Side-chain edits in a minibinder against UDP-N-acetylmuramoyl-L-alanine--D-glutamate ligase

The target is UDP-N-acetylmuramoyl-L-alanine--D-glutamate ligase from the Microgenomates group.

Target sequence, possibly a single domain: MNFINKKVLILGLGINQGGVGAARFFASQGAKVKVTDLKQKGDLQVSIDQLKDFPNIEYTLGEHKYEDLDWADLIIRNPALLGLDMGINN

Starting binder sequence: MTVEKEKSDGKITVKFTDDDGNSSTFIIESDDPDLEVEAKAELNDDGKTYTNKVYLKTDDGELVLIGSKTVYVS

Structure prediction before any mutation:
């Protein structure tokens, strides 16, 4: 598998739910990583601090944007989304 | 806890379903046909929750945790 310059979207970062590990792994492999979560930055600060070694990770917090979904080659959709598996991009 | 994996149309769906029919779904959308995942539902020591885990399987056979969720089964 080759993830160099692959566009990876982590949909649902969470706290202690695998999203941090996914983001770190893909970034370490040379992927272009975006993270999106409905939680605000303040609620996710512990997880964001764990990603500071990868300053090129981009964040969309407090919302999900269609542009991020259209951008991605690989989407990791975590089940932390409340009651829905897809988020708000209908 | 039942675990179902389905791969179709560039999408891997991992669905964890309890005995009451409640489910949590992990989705990986990818243009890479060779992407492999493994899934485990592990009953926790409290006997009342599962930790549902999804791993990416690397070419070296290493498992990288890419998603998890602890759910109450009763």
């Amino acid at each position: 598998m080759n993830f160099i310059n692959k566009k990876v979207l982590i949909l649902g970062l969470g706290i202690n739910q695998g999203g941090v590990g996914a983001a770190r792994f893909f970034a370490s492999q040379g992927a272009k990583v975006k993270v999106t979560d409905l939680k605000q930055k303040g609620d996710l600060q512990v997880s964001i601090d764990q990603l500071k070694d990868f300053p090129n990770i981009e964040y969309t917090l407090g919302e999900h944007k269609y542009e991020d979904l259209d951008w991605a080659d690989l989407i990791i959709r975590n089940p932390a989304l409340l009651g829905l598996d897809m988020g708000i991009n209908n | 806890m039942t675990v179902e994996k389905e791969k179709s149309d560039g999408k891997i769906t991992v669905k964890f379903t309890d005995d009451d029919g409640n489910s949590s779904t992990f989705i990986i959308e990818s243009d890479d046909p060779d992407l492999e995942v493994e899934a485990k539902a592990e009953l926790n020591d409290d006997g009342k929750t599962y930790t549902n885990k999804v791993y990416l399987k690397t070419d070296d056979g290493e498992l990288v945790l890419i998603g998890s969720k602890t759910v109450y089964v009763s």

All structures and binding effects described here are computed predictions, and none has been measured.

1. The first mutant changes binder Glu29 to Arg, Leu35 to Ser and Gly67 to Leu. In the starting design, the first incumbent, Glu29 forms a backbone hydrogen bond with target Ile75 and a salt bridge with target Arg77. Leu35 grazes target Met1 and Leu74, and Gly67 grazes target Gln17, Gly18 and Asn78. Carrying these edits, the binder is predicted to be greatly impaired in binding relative to the incumbent. No reliable bound structure emerges. Crowding at position 67, lost hydrophobic surface and the charge reversal are all possible causes.

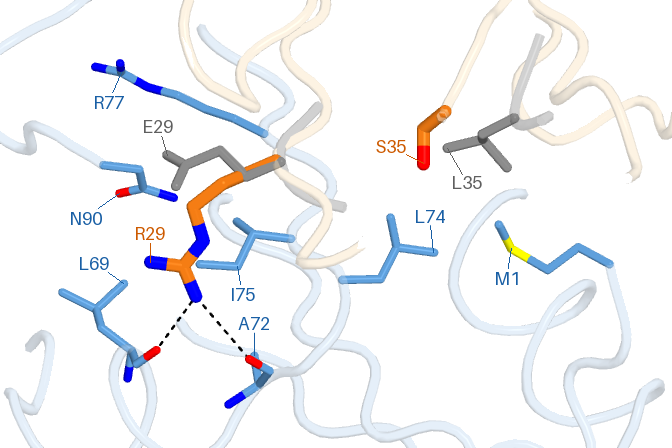
Binder Glu29 to Arg and Leu35 to Ser near target Met1, Leu74, Ile75 and Arg77, with old side chains gray, new ones orange and target residues blue. Throughout, dashed lines are the polar contacts of just the one model drawn; the text counts only contacts that most of the models share.

2. Binder Thr25 to Asn, Glu29 to Trp and Lys57 to Glu come together. Thr25 lightly touches target Arg77 and Pro79, Glu29 engages target Ile75 and Arg77, and Lys57 just reaches target Met1. What the edits produce in the model is essentially unaltered binding, and the incumbent stays. Trp29 gives up the salt bridge, keeps the backbone bond and lies against target Asp73 and Ile75. The new packing may offset the lost charge pair, or that pair may contribute little.

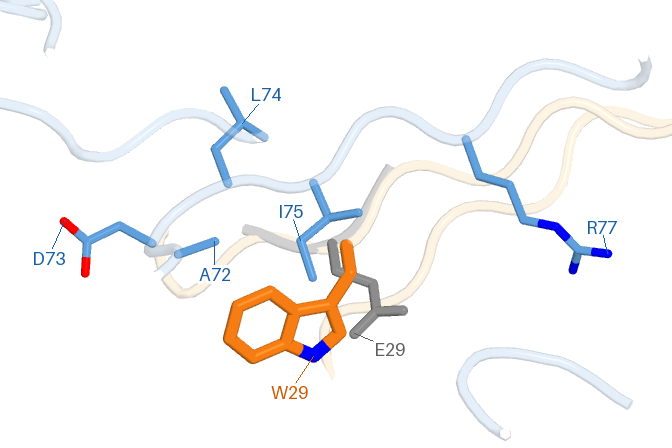
Binder Glu29 to Trp beside target Asp73, Ile75 and Arg77.

3. This mutant changes binder Phe26 to Met and Leu56 to Ile. Binder Phe26, on strand 3, rests on target Pro79, while Leu56, on strand 5, nestles among the target's Met1, Phe3, Phe25 and Phe26. With these edits, predicted affinity falls steeply. The binder cannot be placed with confidence. Isoleucine branches closer to the backbone than leucine and may fit the aromatic cluster poorly, although its effect cannot be separated from the methionine's.

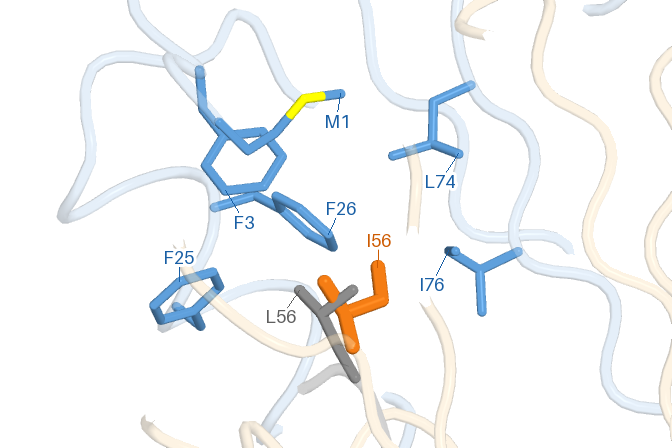
Binder Leu56 to Ile among target Met1, Phe3, Phe25 and Phe26.

4. The binder edits are Asp31 to Ser, Ile66 to Ser and Ser68 to Glu. Asp31 forms a salt bridge with target Lys6. On strand 6, Ile66 contacts Ala22 in a target helix, and Ser68 shares a backbone hydrogen bond with target Gln17. The binding outlook is likely negative. The binder shifts and these contacts fade, as do those of its Leu56 and Asp59 with target Met1. Ser31 gains a backbone bond to target Asp73, apparently too little to compensate.

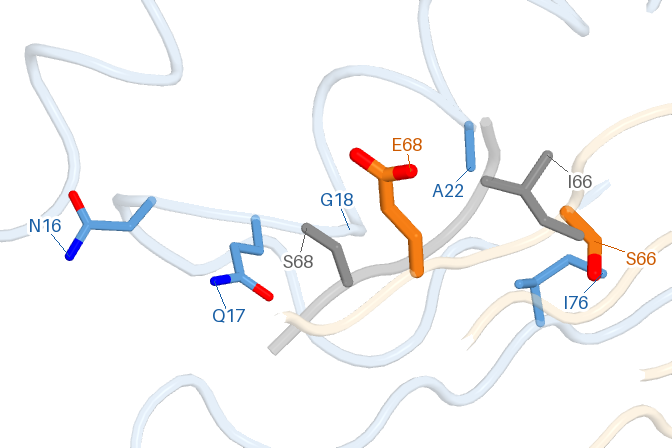
Binder Ile66 to Ser and Ser68 to Glu near target Gln17, Gly18 and Ala22.

5. Binder Phe26 to Asn accompanies Leu35 to Phe. The old ring sits on target Pro79, and the loop leucine skims target Met1 and Leu74. The mutant's modelled grip neither tightens nor loosens appreciably, so the incumbent remains. Asn26 still meets Pro79 and hydrogen-bonds to target Asn78, while Phe35 presses against target Met1 and Leu74. These gains may balance the loss of the ring at position 26.

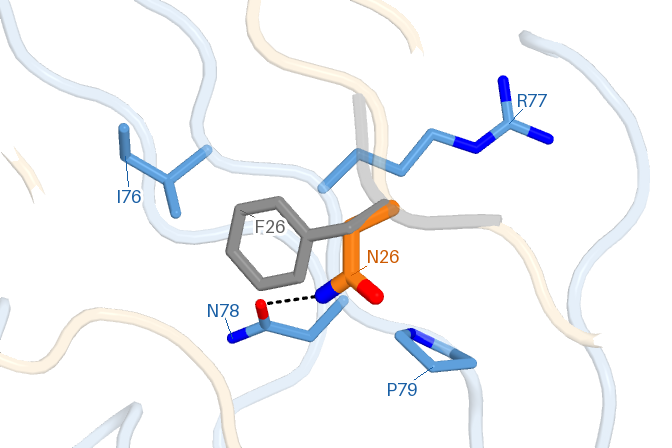
Binder Phe26 to Asn beside target Asn78 and Pro79.

6. This mutant changes binder Phe26 to Arg and Gly67 to Pro, replacing the ring on target Pro79 and the glycine near target Gln17, Gly18 and Asn78. Under these edits, interaction with the target is expected to be strongly disfavoured. There is no dependable complex to inspect. Proline lacks an amide hydrogen and may distort strand 6, while Arg26 would bring positive charge near target Arg77.

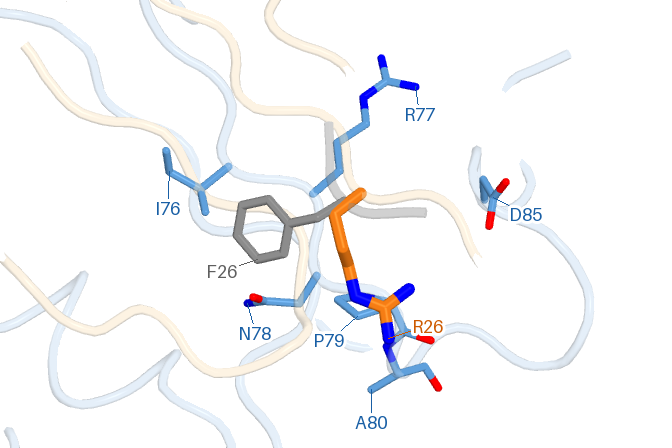
Binder Phe26 to Arg, laid onto the earlier design's pose, near target Arg77, Asn78 and Pro79.

7. Binder Ser24 to Thr is paired with Thr58 to Leu. Ser24 makes only glancing contact with target Pro79, as Thr58 does with target Met1. Carrying both edits, the binder is improved in predicted binding and becomes the incumbent. Thr24 now rests against Pro79 and Leu58 against target Phe25. Binder Leu35 also settles onto target Leu74, while binder Ser68 loses its bond to target Gln17. Added nonpolar contact is the likely benefit, though neither edit is tested alone.

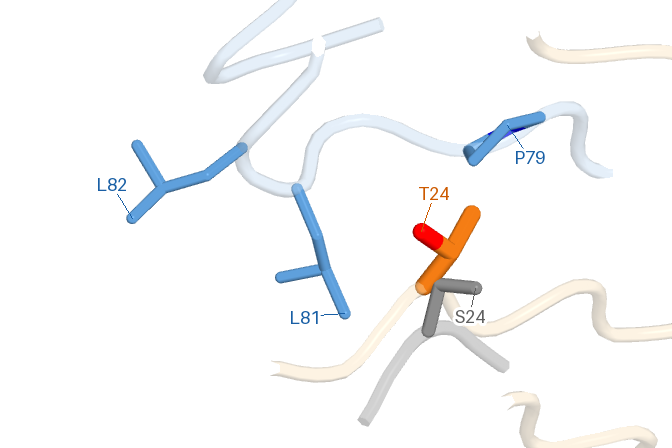
Binder Ser24 to Thr near target Pro79, Leu81 and Leu82.

8. Three edits fall on binder strand 3: Ser23 to Asp, Phe26 to Ile and Ser30 to Ala. Ser23 has no lasting target contact, Phe26 lies on target Pro79, and Ser30 brushes target Asp73 and Leu74. What they produce is much weaker computed binding. Ile26 still meets Pro79, but binder Asp31 loses its salt bridge to target Lys6, and binder Leu35 trades target Leu74 for Met1. These modest changes do not readily explain so large a loss.

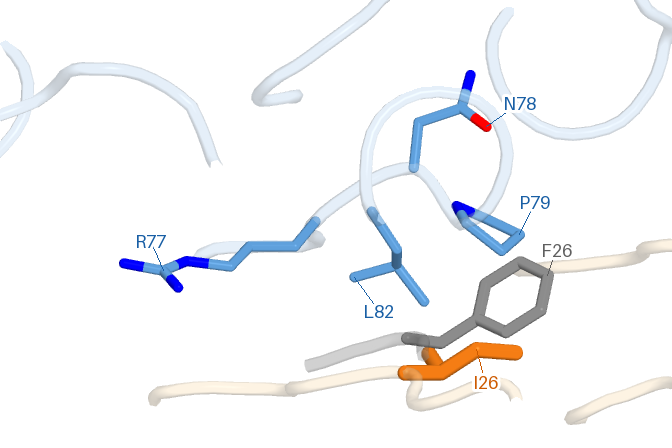
Binder Phe26 to Ile beside target Arg77, Asn78 and Pro79.

9. The mutant changes binder Ile28 to Ala and Asp59 to Glu. Ile28 lies against target Ile76, and Asp59 touches target Met1 and hydrogen-bonds to its backbone. With these edits, predicted affinity falls. Glu59 preserves both interactions, but Ala28 scarcely reaches Ile76, and binder Glu29 and Leu35 lose their packing on target Ile75 and Leu74, respectively. Alanine probably leaves a gap along the target strand.

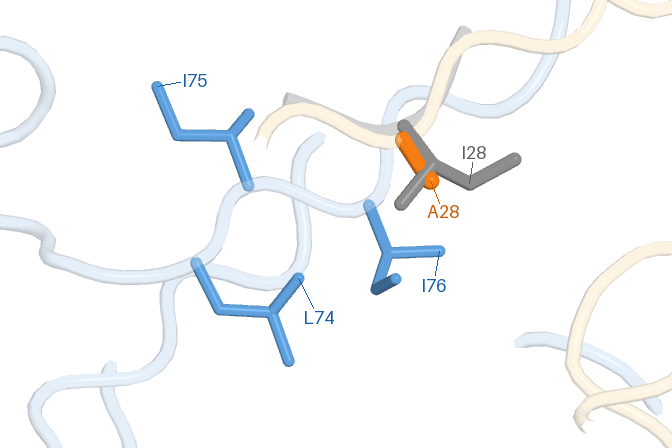
Binder Ile28 to Ala opposite target Leu74, Ile75 and Ile76.

10. Binder Glu29 to Arg is combined with Asp31 to Leu. In the incumbent, Glu29 pairs with target Ile75, while Asp31 bridges to target Lys6 and bonds through its backbone to the like-charged target Asp73. The binding outlook is likely neutral, and the incumbent is kept. Both backbone bonds survive, and Arg29 also reaches target Ile88 and hydrogen-bonds to the backbone of target Leu69 and Ala72. Leu31 removes an attraction and a repulsion, which may cancel. Arg29 thus seems an unlikely sole cause of the first mutant's result.

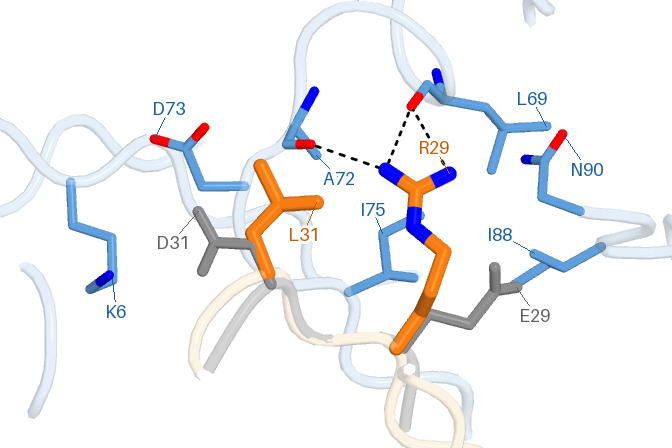
Binder Glu29 to Arg and Asp31 to Leu near target Lys6, Leu69, Ala72, Asp73 and Ile75.

11. The binder edits are Ile28 to Val and Glu29 to Gln, at residues that contact target Ile76 and Ile75, respectively. The mutant's predicted grip stays about the same, and neither edit is adopted here. Val28 still reaches Ile76, unlike alanine, and Gln29 retains the backbone bond and packing with Ile75. Valine appears large enough for its site, and position 29 again seems tolerant.

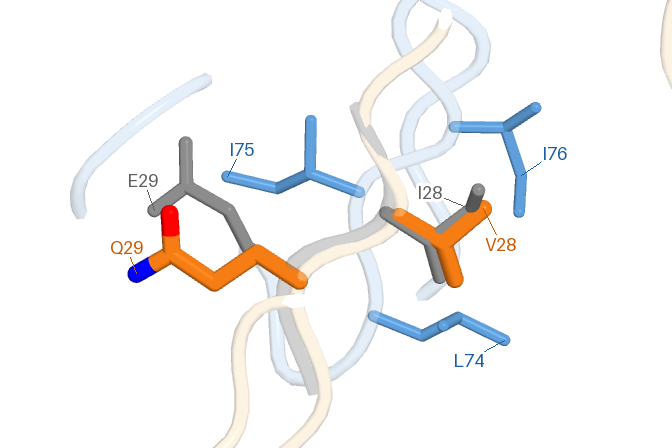
Binder Ile28 to Val and Glu29 to Gln alongside target Leu74, Ile75 and Ile76.

12. This mutant changes binder Ile27 to Leu and Leu35 to Trp. Ile27 leans on target Arg77 and shares a backbone hydrogen bond with it, while Leu35 contacts target Leu74. Under these edits, interaction is predicted to be heavily disfavoured. Leu27 keeps its predecessor's contacts, and Trp35 spreads across the target's Phe3, Phe26 and Leu74. However, binder Leu56 loses its packing on target Phe3, and binder Asp59 its packing on target Met1. The bulky indole may displace useful neighbours, and leucine may support strand 3 less well than isoleucine.

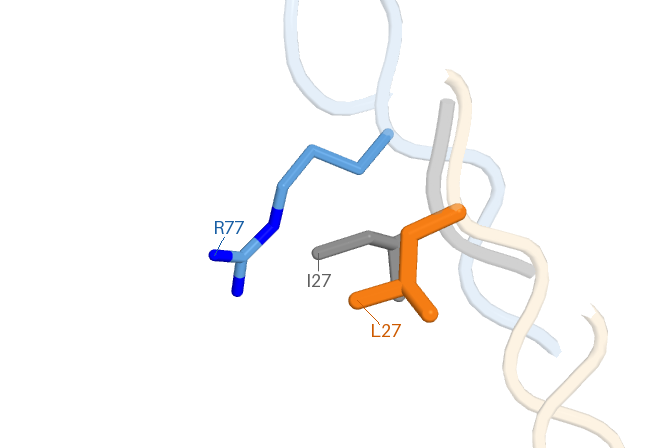
Binder Ile27 to Leu beside target Arg77.

13. Binder Ile28 to Pro comes with Asp31 to Gln. Ile28 covers target Ile76, and Asp31 engages target Lys6 and Asp73. Carrying the pair, the binder is severely impaired in modelled binding, and its position on the target is uncertain. Because position 31 accepts leucine in mutant 10, proline is the likelier cause. It could deform the strand between binder residues 27 and 29, both of which bond to the target backbone.

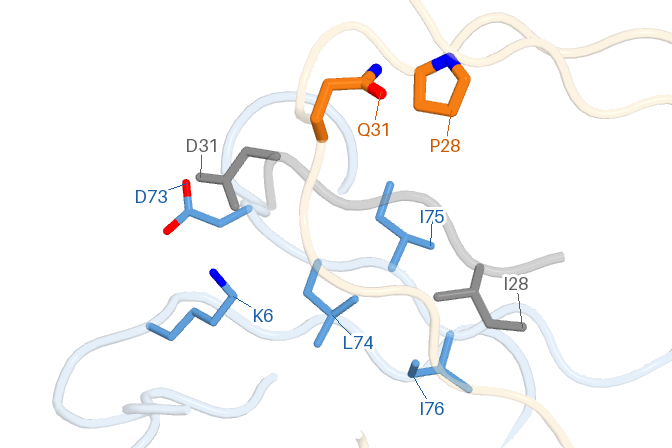
Binder Ile28 to Pro and Asp31 to Gln, laid onto the earlier design's pose, near target Lys6, Asp73 and Ile76.

14. The binder edits are Leu35 to Ile, Lys69 to Phe and Tyr72 to Pro. Leu35 contacts target Leu74, Lys69 lies along target Pro79, and Tyr72 has no regular partner on the target. What they produce is tighter predicted binding, and this mutant becomes the incumbent. Phe69 rests on Pro79, Ile35 only grazes target Met1 and Phe3, and Pro72 stays out of contact. Binder Phe26 extends its packing to target Ile76 and Asn78. Aromatic rings pair well with proline, so Phe69 is a plausible contributor, but the credit belongs to the set.

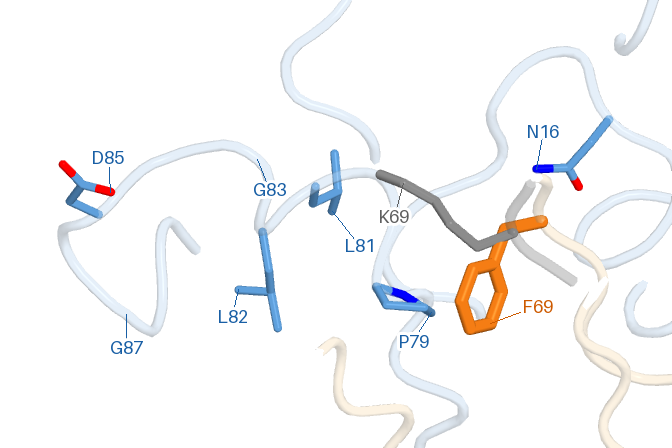
Binder Lys69 to Phe near target Asn16, Pro79 and Leu81.

15. This mutant changes binder Lys48 to Thr, in a loop, and Tyr55 to Phe, on strand 5. Neither old residue touches the target consistently. With these edits, computed affinity stays about where it was, and the incumbent stands. The new side chains also remain outside the interface, which probably accounts for the result.

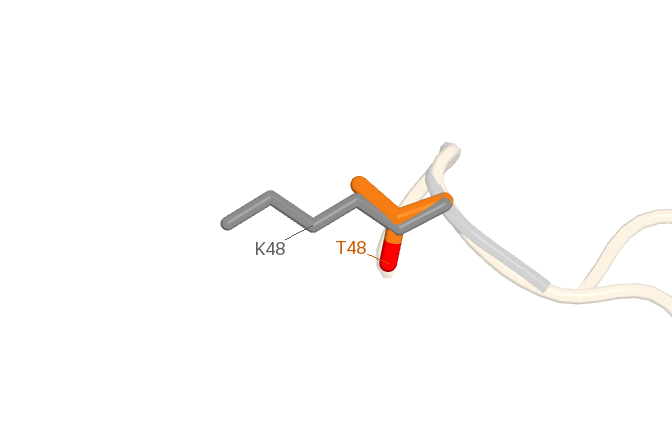
Binder Lys48 to Thr, with no target residue near enough to draw.

16. Binder Asp20 to Ser is paired with Ile28 to Val. Asp20 lies in a loop without persistent target contact, and Ile28 meets target Ile76. The binding outlook is likely positive, and the mutant becomes the incumbent. Ser20 gains no steady contact, Val28 stays on Ile76, and binder Glu29 loses its packing against target Ile75. The contacts do not explain the gain. The same valine brings no improvement in mutant 11, so Ser20 or the altered background may matter.

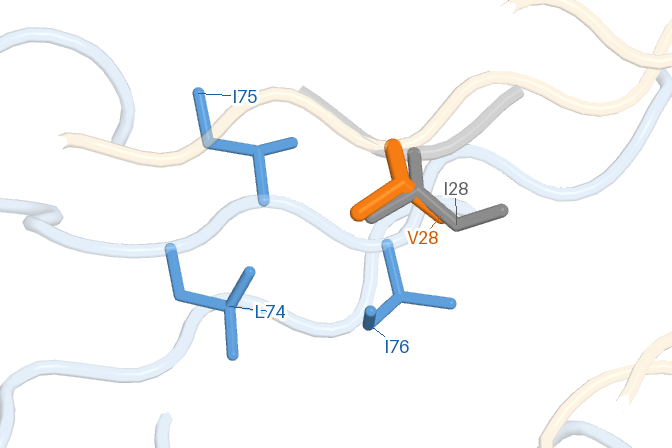
Binder Ile28 to Val opposite target Leu74, Ile75 and Ile76.

Mutant 16 is the best design overall, with a confidently modelled interface and far better predicted binding than the start. It carries Asp20 to Ser, Ser24 to Thr, Ile28 to Val, Leu35 to Ile, Thr58 to Leu, Lys69 to Phe and Tyr72 to Pro.

Final binder sequence: MTVEKEKSDGKITVKFTDDSGNSTTFIVESDDPDIEVEAKAELNDDGKTYTNKVYLKLDDGELVLIGSFTVPVS

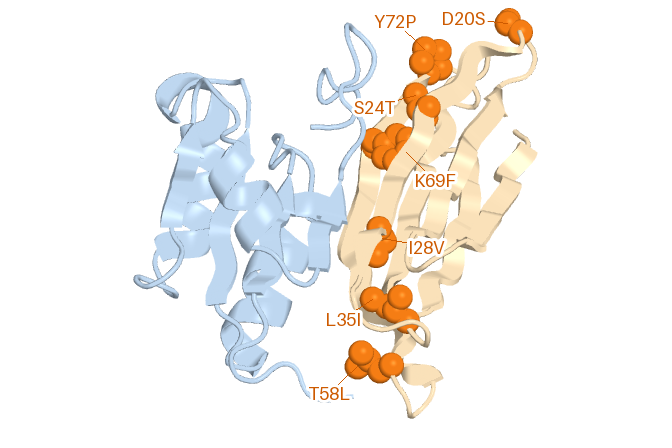
The whole final complex, with the target pale blue, the binder pale orange and side chains that differ from the start as orange spheres.

The predictions favour a binder whose strand 3 pairs with the target's strand, through backbone bonds from binder positions 27, 29 and 31 to target Arg77, Ile75 and Asp73. Binder position 28 suits a branched hydrophobic side chain, valine or isoleucine, against target Ile76. Positions 29 and 31 are more permissive, and their salt bridges appear replaceable.

Around this pairing, the predictions favour well-fitted nonpolar contact. Binder Thr24, Phe26 and Phe69 surround target Pro79, with Phe69 also reaching target Leu81. Binder Leu56, Leu58 and Val64 cover the target's Phe3, Phe25 and Phe26. In the final complex, binder Ile35 meets target Leu74, binder Ile66 meets target Ala22, and the acidic side chain at binder position 59 sits against target Met1.

The changes to avoid are inferred from combined edits. They include proline at binder position 28 or 67, added bulk at 67, truncation at 28 or 66, and tryptophan at 35. Even exchanging leucine and isoleucine at 27 or 56, or replacing binder Phe26 with methionine or isoleucine, accompanies large predicted losses, which suggests that this target asks for a particular shape as well as hydrophobicity.